A binder for this site on the L7Ae/L30e/S12e/Gadd45 family ribosomal protein from Stomatobaculum faced two kinds of chemistry at once: aromatic side chains to cover, and charged residues and backbone groups beside them that would need new partners wherever water was displaced.

The target sequence was: MKDMGKQTEHLRLKVLRALGMAQRAGRLASGEFMTEREIQSFRATLVIVAEDASEQTKKKFRNKCEFYEVPFVCFSTMGELGKAIGKEQRASLALCDEGFTKAVLALLEQIGGEQDES

The starting design, a 68-residue minibinder, was: SEAIKKALIYSIENNYNFAERGAKMIEKTLKSPDGGSEESKAFIEKIIEIIKYNLRQIKKLKKELAKQ

Predicted complex (target, then binder):
Amino acid sequence: MKDMGKQTEHLRLKVLRALGMAQRAGRLASGEFMTEREIQSFRATLVIVAEDASEQTKKKFRNKCEFYEVPFVCFSTMGELGKAIGKEQRASLALCDEGFTKAVLALLEQIGGEQDES
Amino acid sequence: SEAIKKALIYSIENNYNFAERGAKMIEKTLKSPDGGSEESKAFIEKIIEIIKYNLRQIKKLKKELAKQ
Repeated sequence: MKDMGKQTEHLRLKVLRALGMAQRAGRLASGEFMTEREIQSFRATLVIVAEDASEQTKKKFRNKCEFYEVPFVCFSTMGELGKAIGKEQRASLALCDEGFTKAVLALLEQIGGEQDES
Repeated sequence: SEAIKKALIYSIENNYNFAERGAKMIEKTLKSPDGGSEESKAFIEKIIEIIKYNLRQIKKLKKELAKQ
């Protein structure tokens, strides 16, 4: 499939734009402390941790999201996530909105589905 | 404006959902094998305060919505 790389990149950019919109709408928290607070306060509806975050950070948030029953994904890089929301590097984000979460998960599923050859 | 009304309604719905998630976690904690522990009691008390906060936000938001 000749255009898989371009379609995947297009979908990745859509995810990053959605995160930027969520930030501007006040529906996103970022950084380790704020992400954890939003999980523990039951406001987080999706947690995103950068793929280049430390294994310690990934494990911490994966475990906490499992306990609080919050969807968890690893996606993008700290640089890209920070840029998408108008910040410096960010290892973790919490979406605090069911609508934005549904949209983002749908896009991530399309990325996974297009890369899934089995 | 309609945009403000939509934002207020959306925020009210979010606070209901957050409170409901807290209530479900309380139920789950009470049903667990260590649901009577001091740690579980402290956790539940914290969740109750979060739920109270969400209920206060809903009241405030409904008052603001009525002004629109």

The binder laid two helices against the target. The first ran from the target's Arg27 and Asp97 to its aromatic patch of Phe42, Phe67 and Tyr68, and the second added more cover over those rings. All structures and outcomes here were predicted by computation, and none was checked by experiment. Each round was compared with the parent sequence, meaning the best design up to that point.

Round 1 changed the binder's Met25 to Asn. In helix 1, the methionine had rested against the target's Phe42, Phe67 and Tyr68. The variant scored far below the parent sequence, and no reliable binding pose was predicted. A short, polar amide was probably a poor substitute for a flexible, nonpolar chain among aromatic rings.

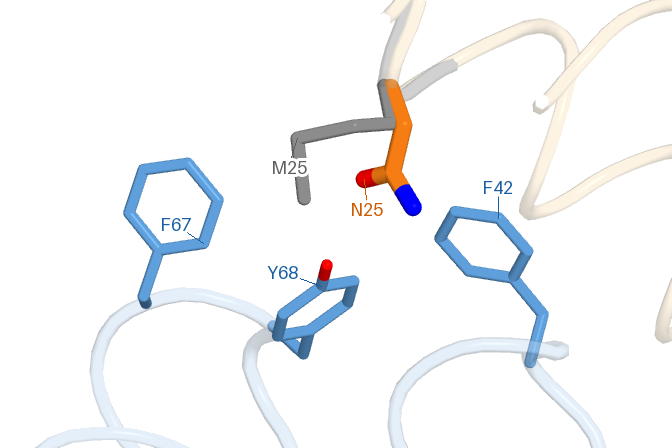
Met25 to Asn, overlaid on the earlier pose, with the old side chain in gray, the new one in orange and target Phe42, Phe67 and Tyr68 in blue. Only one of the repeated predictions is pictured each time, with dashes for its possible hydrogen bonds; the text goes by what most predictions agree on, which may be fewer bonds.

Round 2 combined Phe18 to Trp with Met25 to Lys. The binder's Phe18, also in helix 1, had lain against target Phe42 and Arg43, while Met25 covered the aromatic patch. The pair was computed to be strongly unfavorable and left the binder's placement uncertain. Burying a charge or fitting in a larger ring could each have been costly, but their effects could not be separated.

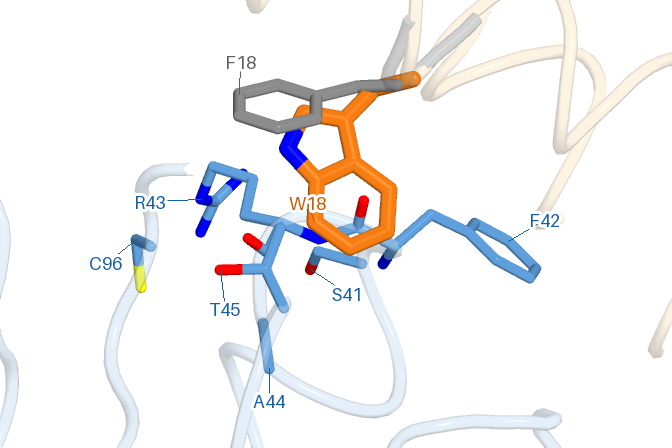
Phe18 to Trp, overlaid on the earlier pose near target Phe42 and Arg43.

In round 3 the mutation was Tyr10 to His, early in helix 1. The tyrosine had leaned on target Arg27 and Asp97 and hydrogen-bonded to Asp97 and the backbone of Gly99. This variant scored above the parent sequence and replaced it. Histidine kept both the packing and the hydrogen bond with Asp97 while giving up the rest. A compact polar ring may have suited this charged loop better, although the contacts alone did not explain the gain.

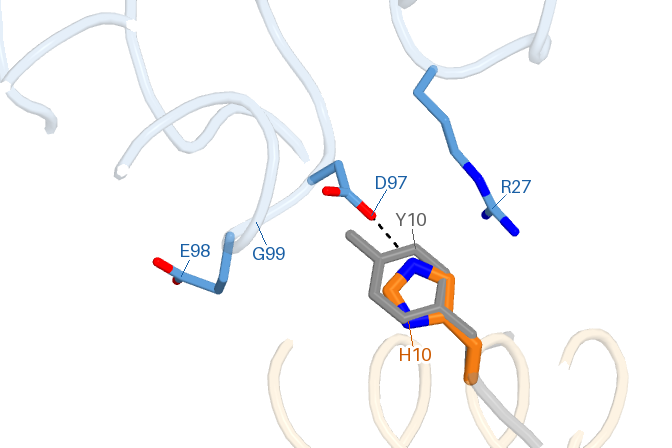
Tyr10 to His beside target Arg27, Asp97, Glu98 and Gly99.

Round 4 took Asn14 to Tyr, one helical turn along, where the asparagine had only grazed target Arg27, Cys96 and Asp97. The result fell far below the parent sequence. No dependable complex emerged, possibly because a large, rigid ring did not fit the space between those loop residues.

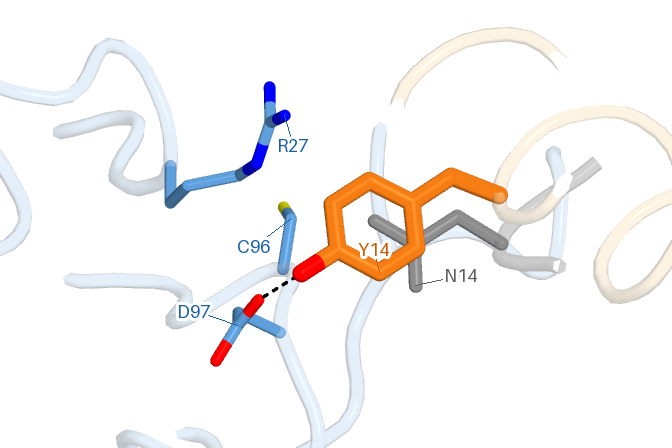
Asn14 to Tyr near target Arg27, Cys96 and Asp97.

Round 5 moved to helix 2 with Phe43 to Leu. The binder's phenylalanine had sat against target Phe67 and Tyr68. This mutation was computed to be highly unfavorable, and the binder could no longer be placed with confidence. Since leucine is also hydrophobic, the size or flat face of the ring seemed to matter.

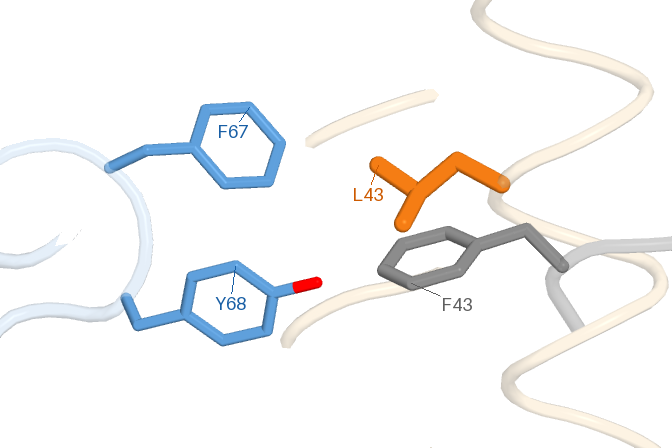
Phe43 to Leu opposite target Phe67 and Tyr68.

Round 6 changed Asn14 to Leu, again replacing the amide that lightly brushed target Arg27, Cys96 and Asp97. The mutation was computed to be favorable and was carried forward with His10. Leucine settled against Arg27 and Asp97. Even charged side chains have nonpolar carbons, and leucine probably had the size and shape to cover them without crowding.

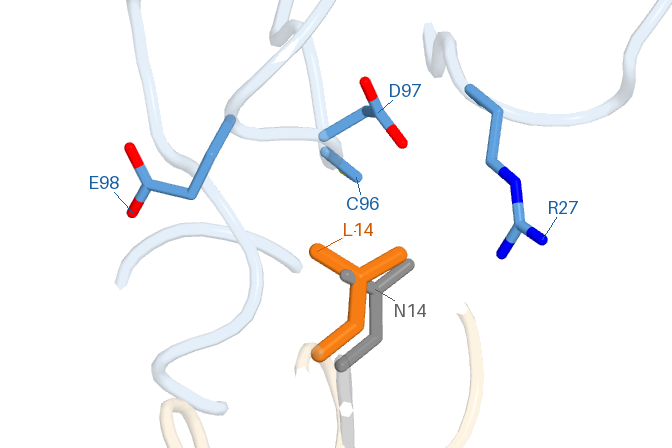
Asn14 to Leu near target Arg27, Cys96, Asp97 and Glu98.

Round 7 paired Asn17 to Ser with Phe43 to Leu. Asn17, in helix 1, had just reached target Glu98, and Phe43 had contacted target Phe67 and Tyr68. Together they scored far below the parent sequence. Ser17 found no stable partner, and Leu43 kept only Phe67. Hydrogen bonds also disappeared from binder His10 to target Asp97, binder Ser11 to target Arg27, and binder Arg21 to the target's Ala44 backbone. Given round 5, losing the ring was the likelier cause.

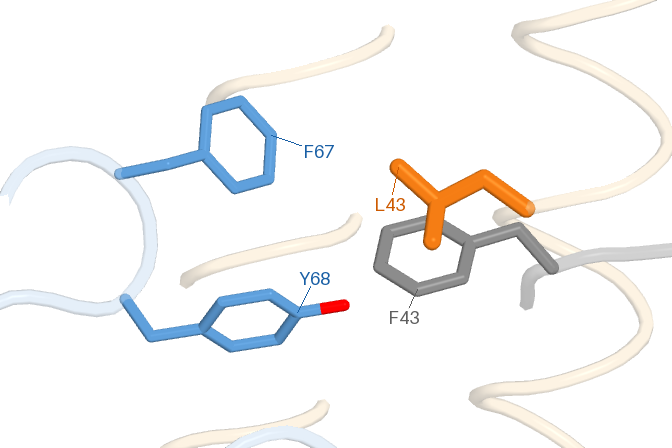
Phe43 to Leu, one of this round's mutations, with target Phe67 and Tyr68.

Round 8 introduced Leu14 to Ala and Phe18 to Leu. The old leucine had covered target Arg27 and Asp97, and the phenylalanine target Phe42 and Arg43. The computed effect was strongly unfavorable, with no trustworthy pose to inspect. Shrinking side chains on adjacent turns may have hollowed out the binding face of helix 1, though neither mutation was tested alone.

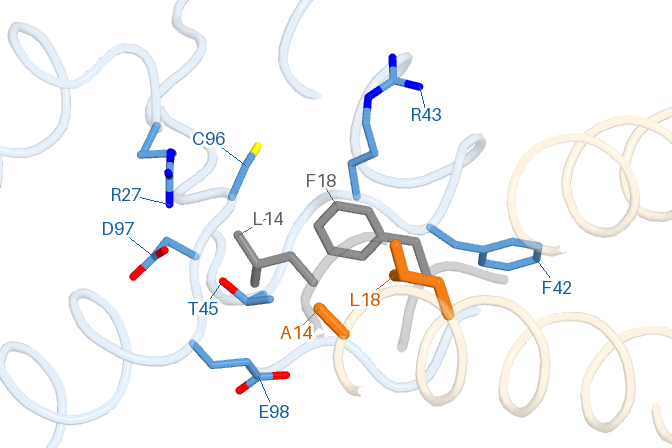
Leu14 to Ala and Phe18 to Leu, with target residues including Arg27, Phe42, Arg43 and Asp97.

Round 9 paired Asn17 to Ser with Leu55 to Phe. Asn17 had made only marginal contact with target Glu98, and Leu55, in helix 2, had no consistent contact with the target. The variant scored above the parent sequence, so both mutations were kept. Ser17 now hydrogen-bonded to Glu98, while Phe55 stayed out of the interface. That bond was a plausible contributor, but it had not formed in round 7, and an effect of Phe55 on the binder's own packing could not be excluded.

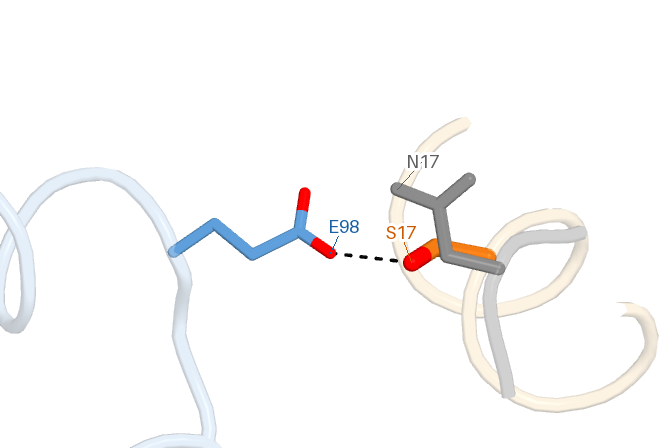
Asn17 to Ser next to target Glu98.

In round 10 the mutations were His10 to Gly and Leu14 to Met. In the current parent sequence, His10 hydrogen-bonded to target Asp97 and Leu14 lay against target Arg27. The combination was computed to be unfavorable. Gly10 made no lasting contact, Met14 only skimmed target Arg27, Cys96 and Asp97, and the binder's Ser17 lost its bond to Glu98. The loss could have reflected this looser fit or glycine's tendency to destabilize helices.

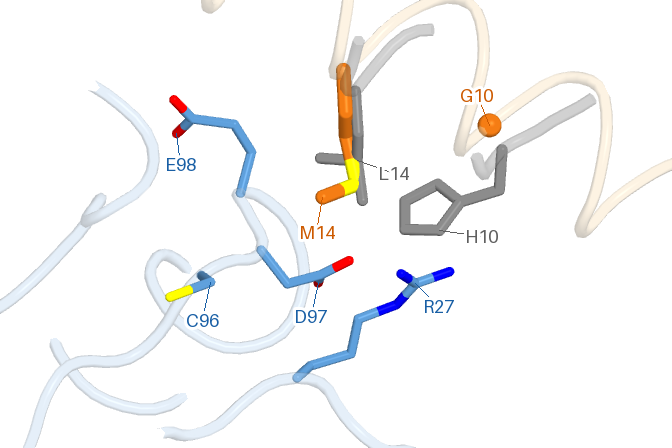
His10 to Gly and Leu14 to Met near target Arg27, Cys96, Asp97 and Glu98.

Round 11 changed Glu38 to Pro, at a helix 2 position with no regular target partner. It scored about level with the parent sequence and was not kept. Proline made no steady contact either. It often disrupts helices, but was probably tolerated because this position lay near the start of one, where its missing backbone NH matters little.

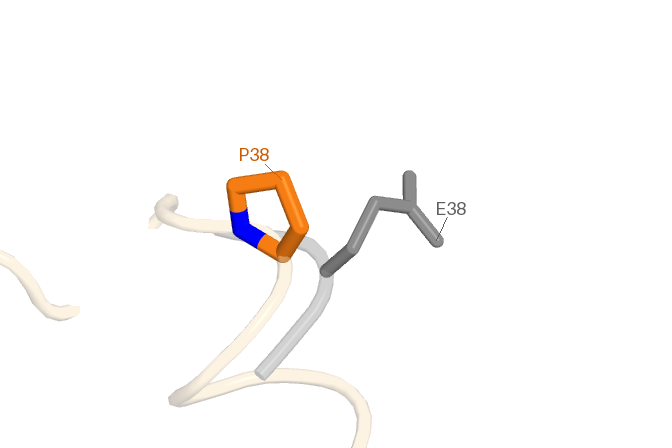
Glu38 to Pro, with no target residue close enough to draw.

Round 12 combined Phe18 to Met with Arg21 to Lys in helix 1. Phe18 had pressed on target Phe42 and Arg43, while Arg21 had lain along Phe42 and hydrogen-bonded to the target's Ala44 backbone. This pair scored far below the parent sequence. Both new residues kept those packing partners, but Lys21 traded the backbone bond for a salt bridge with target Glu98. Elsewhere on the binder, Ser11 and Ser17 lost their hydrogen bonds, Leu14 shifted from target Arg27 to Arg43, and His10 gained packing and a hydrogen bond with Arg27. Arginine's guanidinium group may have helped position the helix, though the lost ring could also have contributed.

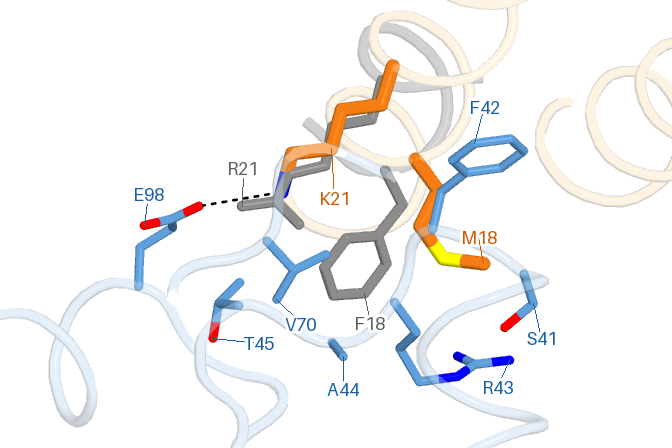
Phe18 to Met and Arg21 to Lys, with target residues including Phe42, Arg43, Ala44 and Glu98.

Round 13 brought Leu14 to Lys and Lys28 to Tyr. Leu14 had rested on target Arg27, and Lys28, late in helix 1, had formed a salt bridge with target Glu69. The mutations were computed to be very unfavorable, and the predicted complex was too uncertain to interpret. Placing a positive charge beside Arg27 and removing the one that paired with Glu69 were both plausible causes.

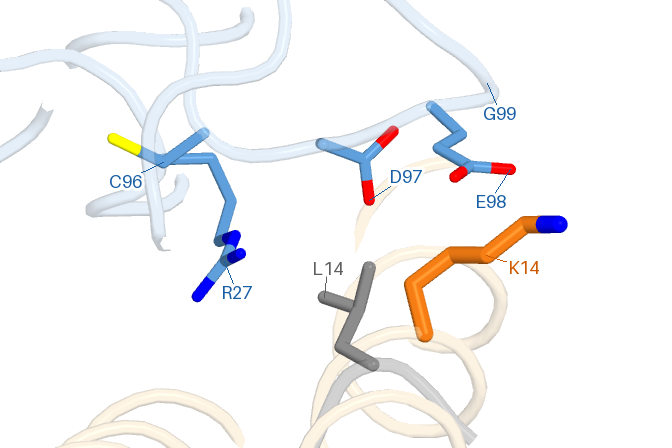
Leu14 to Lys near target Arg27 and the stretch from Cys96 to Gly99.

Round 14 joined Ser17 to Met with Phe18 to Ile. The serine had hydrogen-bonded to target Glu98, and the phenylalanine had covered target Phe42 and Arg43. The computed effect was roughly neutral, so the parent sequence stayed. Met17 lay against target Thr45 and Glu98, and Ile18 retained the ring's partners. An aromatic residue was thus apparently dispensable at position 18 in this context, although new packing by methionine might have masked a cost.

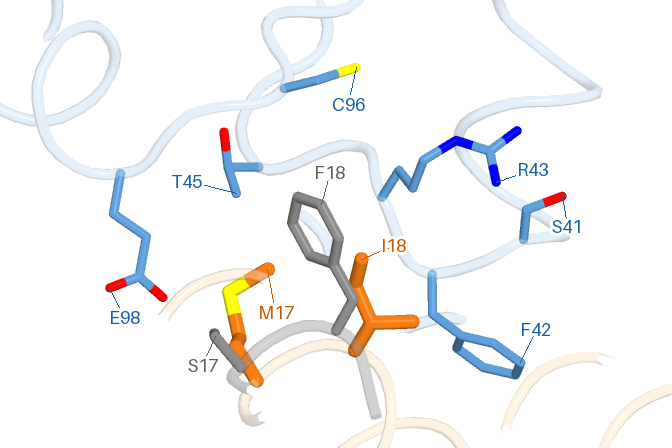
Ser17 to Met and Phe18 to Ile, with target residues including Phe42, Arg43, Thr45 and Glu98.

Round 15 changed the binder's Glu45 to Ala, in helix 2, where the glutamate had no persistent target contact. The variant scored about the same as the parent sequence and was set aside. Alanine did not engage the target either, and swapping one helix-friendly residue for another presumably disturbed little.

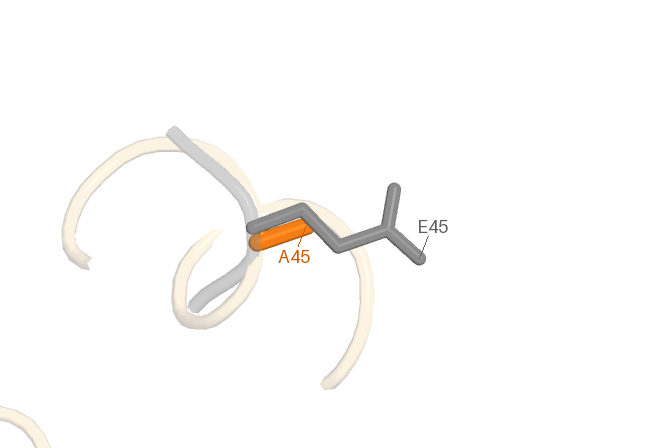
Glu45 to Ala, with no target residue within drawing range.

In round 16, Leu14 to Ile replaced the side chain lying on target Arg27 with its isomer. It scored below the parent sequence. Isoleucine still reached Arg27, but the bond from binder Ser17 to target Glu98 was lost. Branching closer to the backbone may have shifted the local fit, which suggested that shape mattered here as well as hydrophobicity.

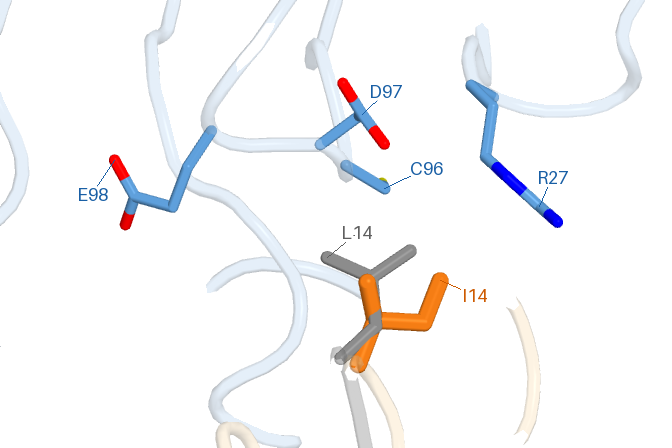
Leu14 to Ile beside target Arg27, Cys96, Asp97 and Glu98.

Round 17 took Gln57 to Lys, at a helix 2 position that had not steadily touched the target. The mutation was computed to be essentially neutral and was not carried forward. Lysine likewise found no partner, so the added charge was probably too remote to matter.

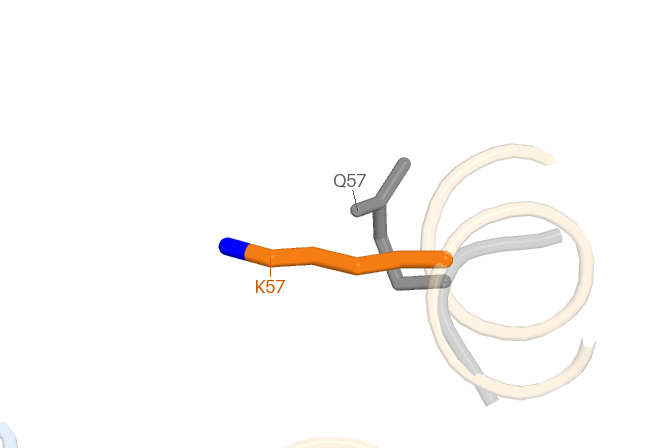
Gln57 to Lys, with no target residue near enough to appear.

Round 18 changed Ser11 to Trp in helix 1, where the serine had hydrogen-bonded to target Arg27. The computed effect was unfavorable. Tryptophan rested against Arg27 without that bond, and the broad ring contact apparently failed to make up for the small polar one.

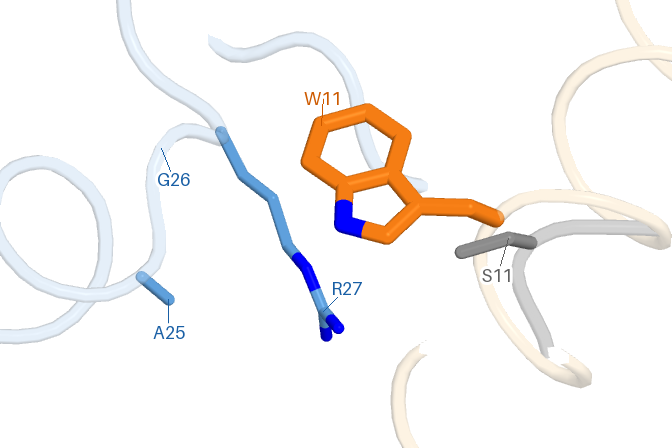
Ser11 to Trp near target Ala25, Gly26 and Arg27.

Round 19 changed Gly22 to Ile, at a helix 1 position in glancing contact with target Phe42. The variant scored far below the parent sequence and yielded no convincing pose. Glycine probably left room for Phe42 to nestle among the surrounding binder side chains, and a branched residue would have taken up that space.

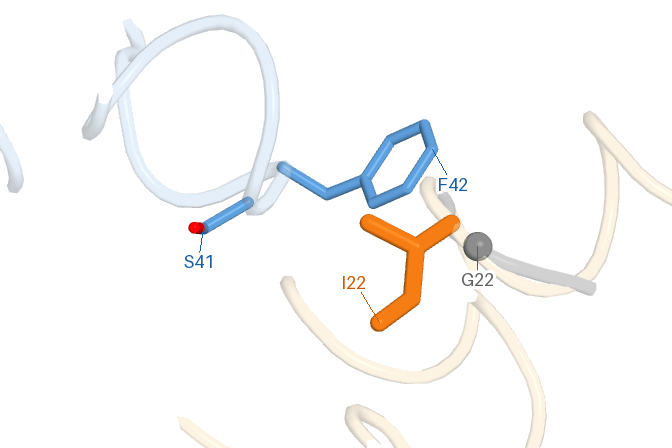
Gly22 to Ile, overlaid on the earlier pose beside target Ser41 and Phe42.

The best design overall was the one from round 9, carrying Tyr10 to His, Asn14 to Leu, Asn17 to Ser and Leu55 to Phe. It scored far above the starting design, and its interface was predicted with confidence.

Its sequence was: SEAIKKALIHSIELNYSFAERGAKMIEKTLKSPDGGSEESKAFIEKIIEIIKYNFRQIKKLKKELAKQ

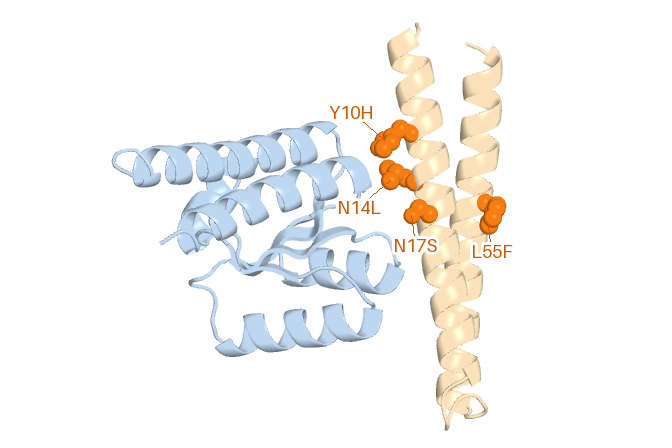
The final complex, with the target in pale blue, the binder in pale orange and side chains that differ from the start as orange spheres.

The predictions favored a binder that enclosed the target's aromatic patch with well-fitted nonpolar groups. Binder Met25 spanned the patch and Phe43 met target Phe67 and Tyr68, while binder Phe18, Ile47 and Ile50 surrounded target Phe42, with Gly22 apparently leaving it room. The two isoleucines were never varied, and position 18 accepted isoleucine when paired with Met17. Around that core, the favored binder residues were Arg21 for the target's Ala44 backbone, Lys28 for Glu69, His10 for Asp97, Ser17 for Glu98, and both Ser11 and Leu14 for Arg27, although positions 17, 18, 21 and 28 were changed only in combinations.

The predictions argued against a polar residue at binder position 25, leucine in place of the ring at 43, bulk at 11 or 22, and either a large ring or branching near the backbone at 14. The mutations at 38, 45 and 57, away from the target, made little computed difference.